Scientist: The target is an L,D-transpeptidase family protein from Pseudomonadota, possibly just one domain of it: MNLLVKDNHIYINGTKYDCAVGKNGITNKKSEGDMSTPVGEYRFNHIYYRSDRIKRLSFLLSSSEIFPEDGWCDDPKSKYYNQHIKFPFKDKAEALYRDDNLYDIICVLNYNTSPIIKGKGSAIFLHSAKRNFEGTEGCIAIDRKLLMKVSENISDQSIISIEI

The starting design is a 68-residue minibinder: MMTDEELVEEMIEELVRRGISREYLRQVFEVAYKMAKRARAEGRPPDPEGGLLALFERKLEEALEALQ

This is the structural model for those sequences.
């Protein structure tokens, strides 16, 4: 399954769906905290999911459950920048175990992962959108039911293309 | 005369004096709280060895070991 993100829409097999991107839009010069989504073609590295909330899904891509200790380091000065971590943690990181449902499924894009360049941006996920499709801090957000279907059909060969 | 909140703050100050950052303690409590909340929703004890206190003590010990 391949995906195209353009003009606040995501296209899957030619069908157009609503999509949220970073509040500052799509950029070719991303840095940490700029509220933007990176232009380019990316693969998916891994899926994280709330096993207490998501039942009966089967993933083609490698996957891990989300527990309360799970976080993602977004500290540009950390040796763990743009990597999964566990709390308590000495550097800055965001929690993956949220009270809302936005991170019930996370598909991790390979942006800035091979190699990781500090400060170039972190935590670029495909996740669930708010009902109003409010802009994100840089992630791509889609409808929850659509995300459940997408997560079962992406593999390590799937490409997500993000266009200005 | 110390209130319960004042007593808790004195305990936190003692842990800080022993080298534990306030942010580190906040993370330990938050994780333990979330674990207990999830276990309750699933009908399980908050920790395999006991209740909420045992979970908190175990997480605090792990955090202290990480500080060396």
């Amino acid at each position: 399954m391949n995906l195209l993100v353009k003009d606040n829409h995501i296209y899957i097999n030619g069908t157009k769906y609503d999509c949220a991107v970073g509040k500052n839009g799509i950029t070719n010069k991303k840095s940490e905290g700029d509220m933007s989504t990176p232009v380019g073609e990316y693969r998916f590295n891994h899926i994280y999911y709330r096993s207490d909330r998501i039942k009966r899904l089967s993933f083609l891509l490698s996957s891990s459950e989300i527990f309360p200790e799970d976080g993602w380091c977004d500290d540009p000065k950390s040796k763990y920048y743009n990597q999964h971590i566990k709390f308590p943690f000495k550097d800055k990181a965001e929690a993956l175990y949220r009270d809302d449902n936005l991170y019930d499924i996370i598909c991790v894009l390979n942006y800035n992962t091979s190699p990781i360049i500090k400060g170039k941006g972190s935590a670029i996920f495909l996740h669930s959108a708010k009902r109003n499709f409010e802009g994100t801090e840089g992630c791509i957000a889609i409808d929850r039911k659509l995300l459940m279907k997408v997560s079962e059909n992406i593999s390590d060969q799937s490409i997500i293309s993000i266009e200005i | 005369m110390m209130t319960d909140e004042e007593l808790v703050e004195e305990m936190i100050e003692e842990l800080v004096r022993r080298g534990i950052s306030r942010e580190y303690l906040r993370q330990v409590f938050e994780v333990a709280y979330k674990m207990a909340k999830r276990a309750r929703a699933e009908g399980r004890p908050p920790d395999p060895e006991g209740g909420l206190l045992a979970l908190f003590e175990r997480k605090l010990e792990e955090a202290l070991e990480a500080l060396q």

How does it sit?

Colleague: All structures and binding effects here are model predictions, not experimental findings. The binder lays helix 2 across a patch of target loops. Its Y24, Q27 and V28 gather around the target's P88, while V31, K34 and M35 cover P68. Farther along, its R38 reaches the target's D52, F67 and Y97.

Scientist: L7E replaces a helix 1 leucine that has no steady target contact. Is the variant predicted to bind more tightly or more loosely?

Colleague: More tightly, so it becomes the current lead. The glutamate makes no steady contact either, and the interface offers no explanation.

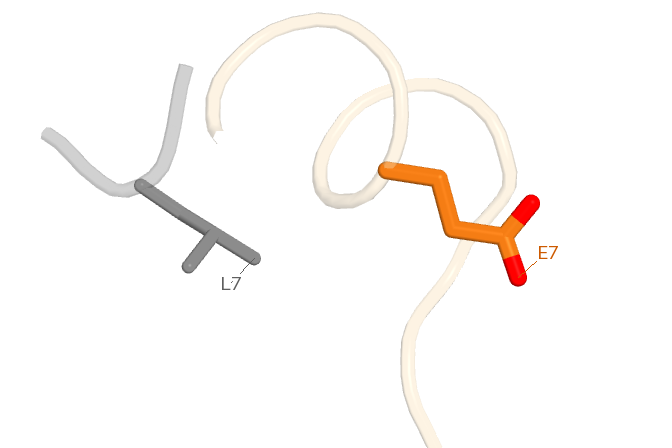
L7E, with the old binder laid onto the new pose and no target residue near enough to draw; close-ups show old side chains in gray, new ones in orange and target residues in blue. Throughout, dashed lines are the polar contacts of just the one model drawn; the description keeps to bonds found in a majority of the models.

Scientist: Take Y24M, M35F and R38E together. Y24 rests on the target's P88, M35 on P68, and R38 forms a salt bridge with D52. Is the predicted effect on affinity enhancing, neutral or detrimental?

Colleague: Strongly detrimental, and the model cannot place the binder with confidence. A glutamate facing the target's D52 could turn attraction into repulsion, but the blame cannot be divided among these replacements.

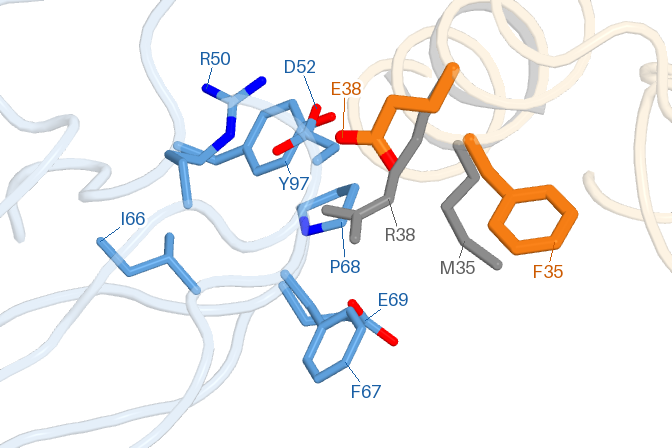
R38E and M35F, with the variant laid onto the earlier pose, beside target residues including D52, P68 and Y97.

Scientist: How does Y24L, replacing the tyrosine against the target's P88, alter predicted recognition?

Colleague: It is essentially unchanged, and the lead stays. Leucine still lies against P88, suggesting that an aliphatic side chain can cover the proline too. Elsewhere, the binder's V31 gains contact with F87, M35 reaches E69, and K59 pairs with E69, without net benefit.

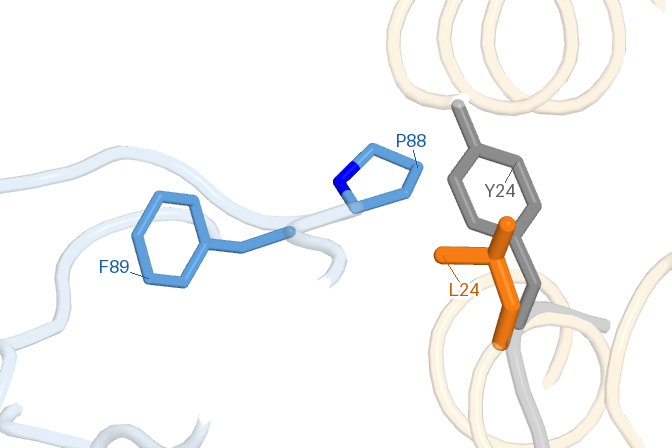
Y24L beside the target's P88 and F89.

Scientist: In the current lead, K59 on helix 3 has no lasting target contact. Is K59R expected to be tighter or looser?

Colleague: Looser, so lysine stays. Arginine keeps the positive charge and also finds no steady partner, leaving the drop unexplained.

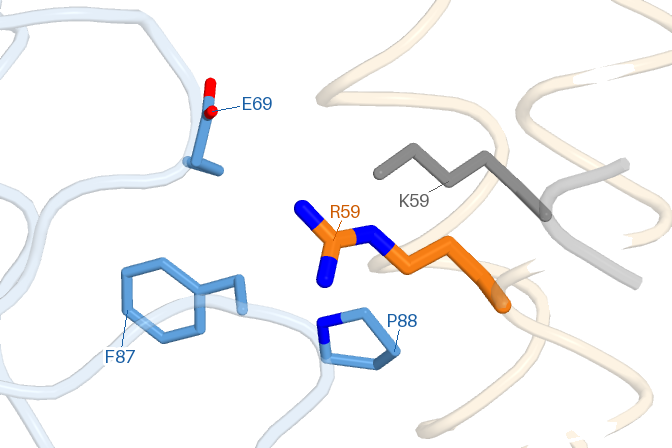
K59R, with the old binder laid onto the new pose, near the target's E69, F87 and P88.

Scientist: Besides pairing with the target's D52, R38 lies against F67 and Y97 and hydrogen-bonds to S51 and the I66 backbone. How would you classify the predicted effect of R38V?

Colleague: Strongly detrimental. Valine only grazes P68 and Y97. It probably lacks both the reach and the charged, hydrogen-bonding tip that suit this site.

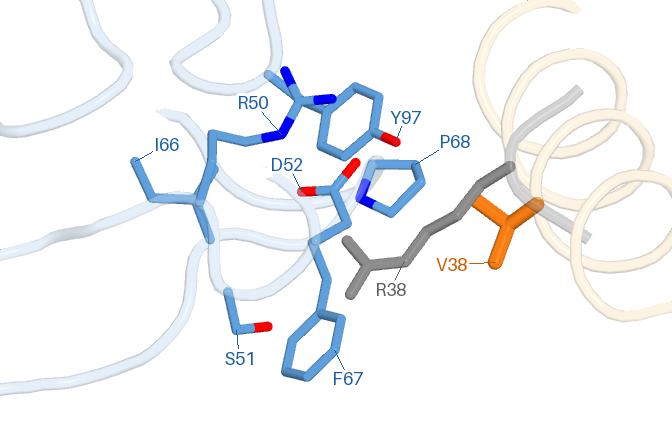
R38V among target residues including S51, D52, I66, F67 and Y97.

Scientist: Consider V31K, K34I and R38L. V31 touches the target's P68 and E69, K34 lies along P68 and Y97 and bonds to the Y97 backbone, and R38 pairs with D52. What happens to modelled recognition?

Colleague: It worsens sharply, with no reliable binding position. The variant puts charge at a nonpolar position and removes polar tips from its neighbours. Losing R38 might suffice, given the valine result, but nothing is isolated here.

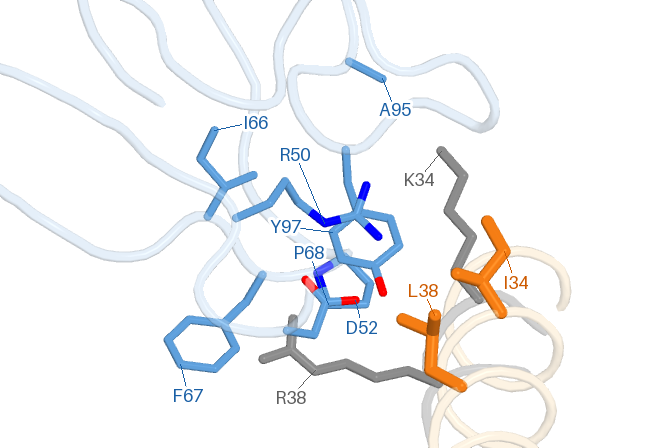
R38L and K34I, with the variant laid onto the earlier pose, near target residues including D52, P68 and Y97.

Scientist: E23, early in helix 2, has no steady hold on the target. Does E23R give tighter or looser predicted binding?

Colleague: Tighter, and it joins L7E in the current lead. The arginine hydrogen-bonds to the backbone of the target's F89 and K90. It can donate to backbone carbonyls, as glutamate cannot, which probably extends the grip on this loop.

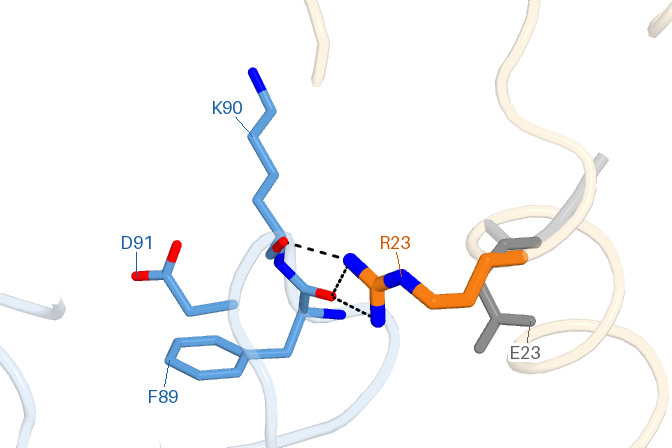
E23R beside the target's F89, K90 and D91.

Scientist: Now combine R23E, Y24L and E42M. R23 has those backbone bonds, Y24 covers the target's P88, and E42 brushes D52. Enhancing, neutral or detrimental for predicted affinity?

Colleague: Detrimental. L24 still covers P88, but E23 and M42 have no stable contacts. The binder's R38 loses its packing against D52 and gains P68, while K37 loses a salt bridge that the lead makes with D99. Reversing E23R is a likely contributor, since Y24L alone is neutral in the earlier lead.

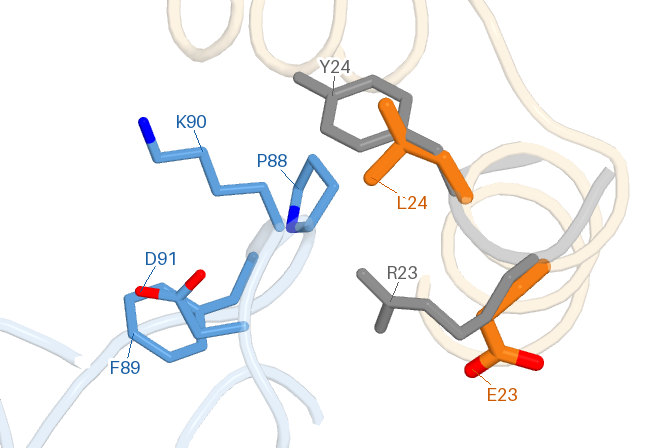
Y24L and R23E beside the target's P88, F89, K90 and D91.

Scientist: In this lead, R38 pairs with the target's D52, lies against F67 and Y97, and sits near the positive R50. How does R38W change predicted recognition?

Colleague: It becomes far worse. Tryptophan still contacts D52, F67 and Y97, but cannot form the salt bridge. The binder's K34 also loses Y97, and V31 trades P68 for F87. Bulk apparently cannot substitute for the charge, and may displace neighbouring contacts.

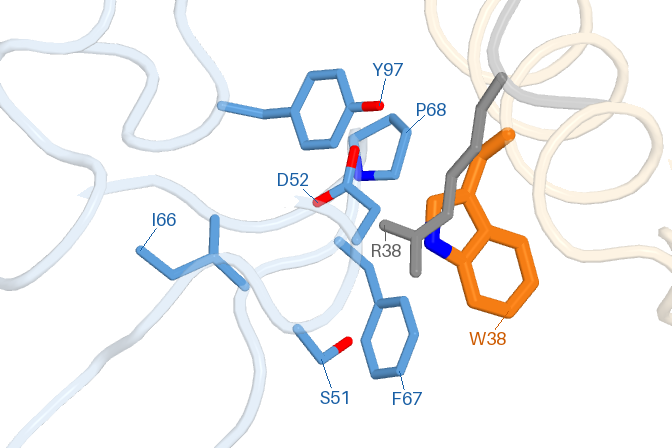
R38W among target residues including D52, F67, P68 and Y97.

Scientist: G51 is in a binder loop, with no steady target contact. Is G51S predicted to be tighter or looser?

Colleague: Neither; it about matches the lead and is not kept. Serine makes no steady contact either, and the loop seems to tolerate a small side chain.

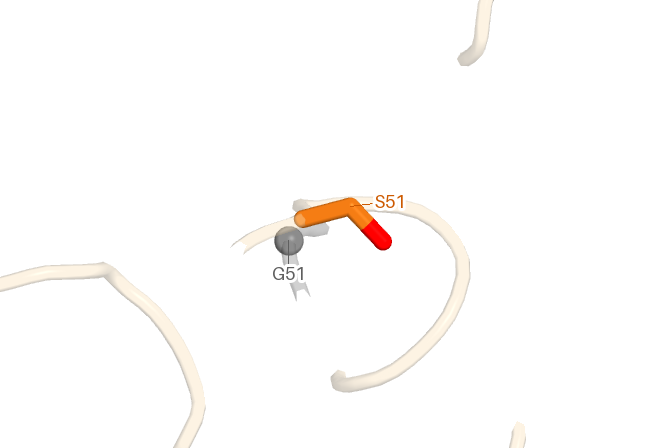
G51S, with no target residue close enough to draw.

Scientist: E42D shortens the binder glutamate that just brushes the target's D52. How do you classify its expected effect on affinity?

Colleague: Neutral, so glutamate stays. Aspartate has no steady contact, suggesting that this glancing touch contributes little.

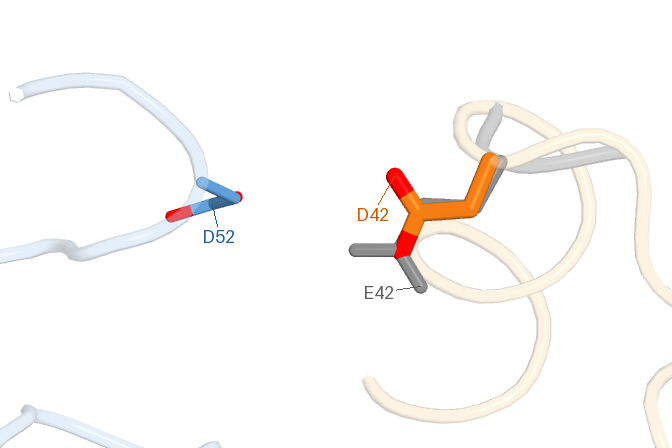
E42D near the target's D52.

Scientist: What about Y24F, Q27N and A63D? Y24 lies on the target's P88, Q27 touches F87 and P88 and bonds to the F89 backbone, and A63 on helix 3 grazes P88. How does modelled recognition respond?

Colleague: It worsens greatly. Yet F24 and N27 retain their predecessors' contacts, while D63 has no steady one. Aspartate may be costly beside a nonpolar patch, or the shorter amide may strain the fit. The contacts do not settle it.

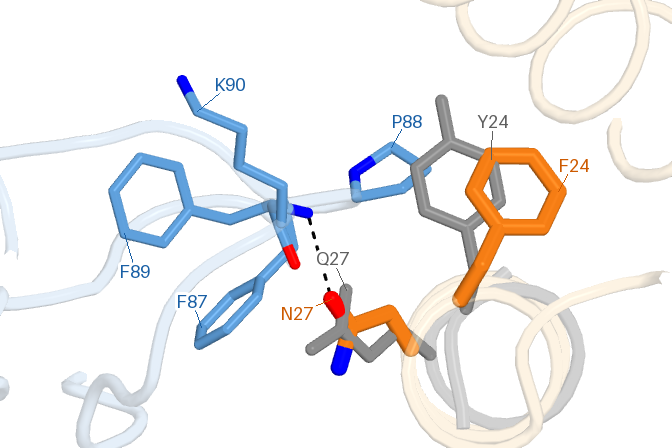
Q27N and Y24F beside the target's F87, P88, F89 and K90.

Scientist: R38M puts methionine in place of the arginine that pairs with the target's D52 and lies against F67 and Y97. Tighter or looser, by prediction?

Colleague: Much looser. Methionine touches F67 and P68 but loses D52 and Y97. Together with valine and tryptophan, it suggests that hydrophobic contact is insufficient here, whatever the shape, without the positive tip.

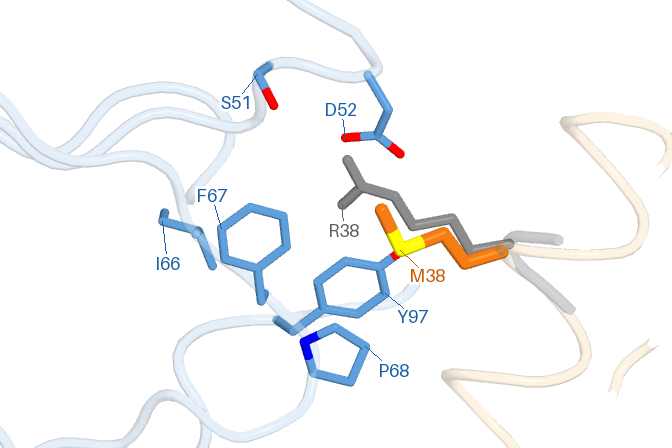
R38M among target residues including D52, F67, P68 and Y97.

Scientist: K59R comes up again, now in the lead carrying R23, where K59 still lacks a steady contact. What is its predicted effect on affinity?

Colleague: Neutral this time, and it is not kept. The arginine only skims the target's E69 and F87. Neither background shows a benefit from this replacement alone.

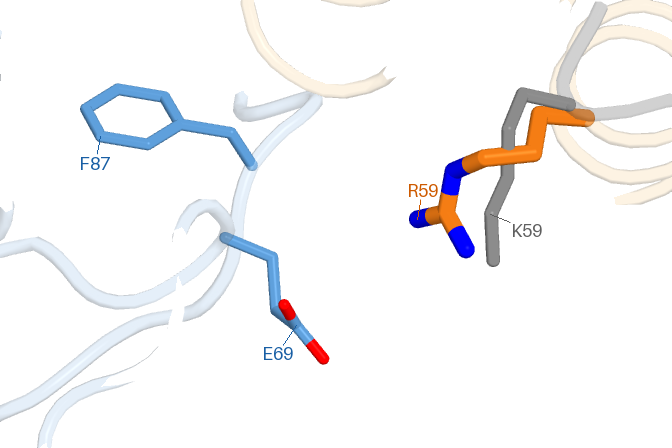
K59R near the target's E69 and F87.

Scientist: K37, on helix 2, forms a salt bridge with the target's D99. How does K37P alter predicted recognition?

Colleague: It worsens. Proline makes no steady contact, and the neighbouring R38 loses its salt bridge with D52. New contacts from R23 to the D91 backbone and from A63 to P88 do not compensate. Proline cannot donate a helical backbone hydrogen bond, so it may distort the segment that positions R38.

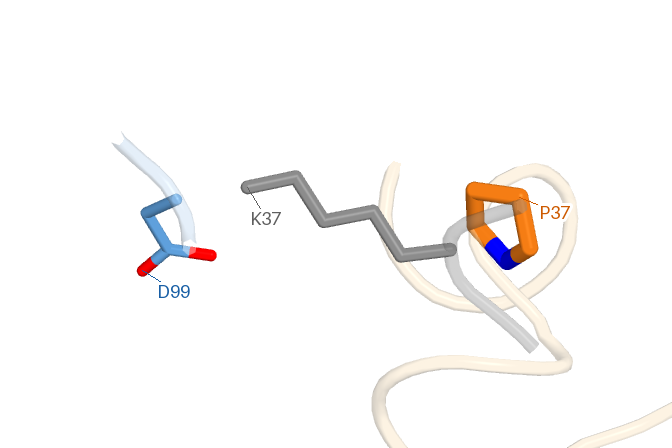
K37P near the target's D99.

Scientist: Take Y24R, Q27L and K34R. Y24 covers the target's P88, Q27 contacts F87, P88 and the F89 backbone, and K34 contacts P68 and Y97, including its backbone. Is the variant expected to be tighter or looser?

Colleague: Looser. R24 bonds to the K90 backbone and R34 pairs with D99, but the backbone bonds to F89 from position 27 and to Y97 from position 34 disappear, as does R23's to K90. Positions 24, 27 and 28 all leave P88, although E62 and A63 now reach it. The new contacts may not repay those lost, though no single replacement can be blamed.

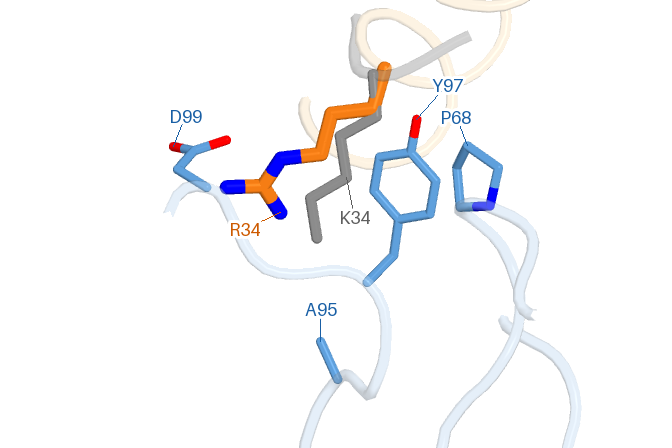
K34R among the target's P68, A95, Y97 and D99.

Scientist: Now F29R, K37E and K59R. F29 on helix 2 and K59 have no steady target contacts, while K37 pairs with the target's D99. Enhancing, neutral or detrimental in the prediction?

Colleague: Enhancing, and all three enter the current lead. R29 has no steady contact, R59 skims E69 and F87, and A63 settles against P88. E37 actually puts a negative charge near D99, so the contacts explain the gain poorly, and no replacement earns individual credit. The D99 salt bridge appears dispensable, which fits the idea that proline's problem is helix distortion.

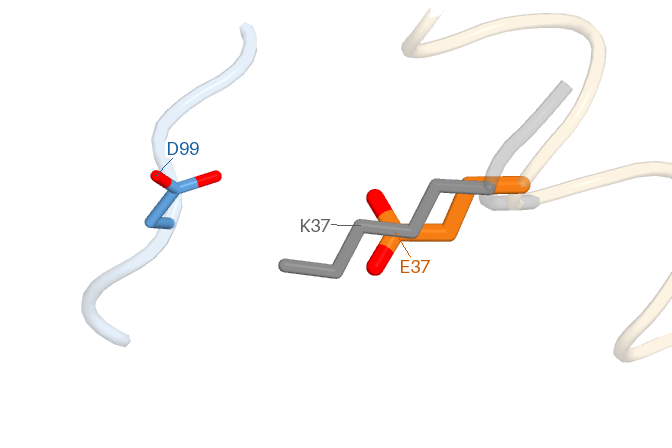
K37E near the target's D99.

Scientist: P48A changes a binder loop, and L55F and E62A change helix 3. None of the old residues holds a steady target contact. What happens to predicted recognition?

Colleague: It worsens, so the lead stays. The new residues make no steady contacts either. A looser loop or altered internal packing could be responsible, but that is conjecture.

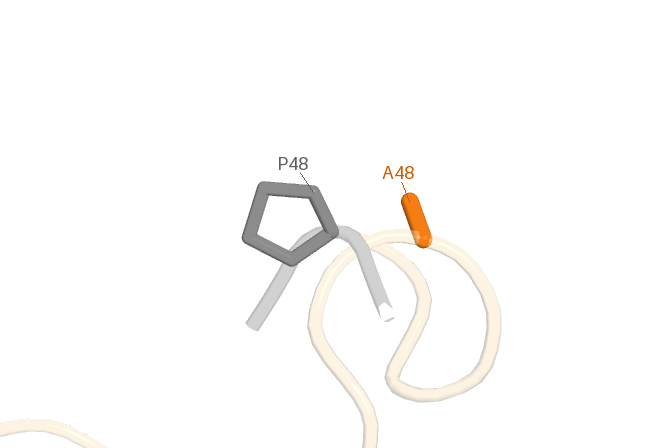
P48A, with the old binder laid onto the new pose and no target residue near enough to draw.

Scientist: Which design comes out best overall?

Colleague: The one carrying L7E, E23R, F29R, K37E and K59R, predicted to bind far better than the start, with a confidently modelled interface: MMTDEEEVEEMIEELVRRGISRRYLRQVREVAYKMAERARAEGRPPDPEGGLLALFERRLEEALEALQ

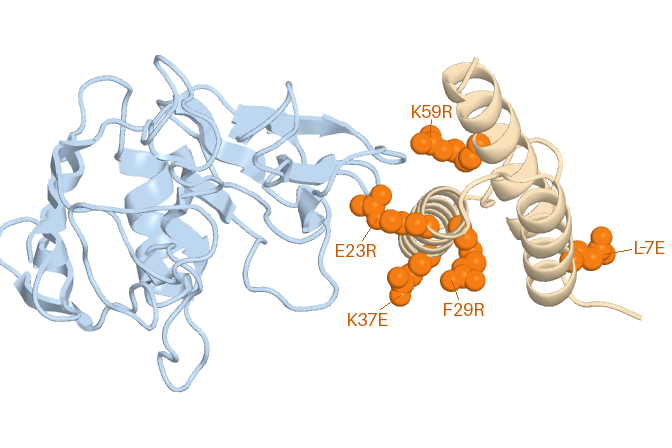
The whole final complex, with the target pale blue, the binder pale orange and side chains that differ from the start as orange spheres.

Scientist: What does this target want from a binder?

Colleague: The predictions favor an unbroken helix secured at both ends by arginine. R38 pairs with the target's D52, lies against F67 and Y97, and bonds to S51 and the I66 backbone; every variant replacing it fares far worse. R23 bonds to the backbone of F89, K90 and D91.

Between them, the favored designs cover the target's prolines with nonpolar surface: tyrosine or leucine at 24, V28 and A63 against P88, and V31 and M35 against P68. They also keep Q27 and K34, which combine packing with backbone hydrogen bonds to F89 and Y97. Apart from position 24, those preferences are less certain, because the residues change only in groups or not at all.

The predictions argue against hydrophobic or acidic residues at 38, glutamate at 23 and proline at 37. A salt bridge to D99 seems optional, and positions away from the interface can still shift predicted binding in either direction.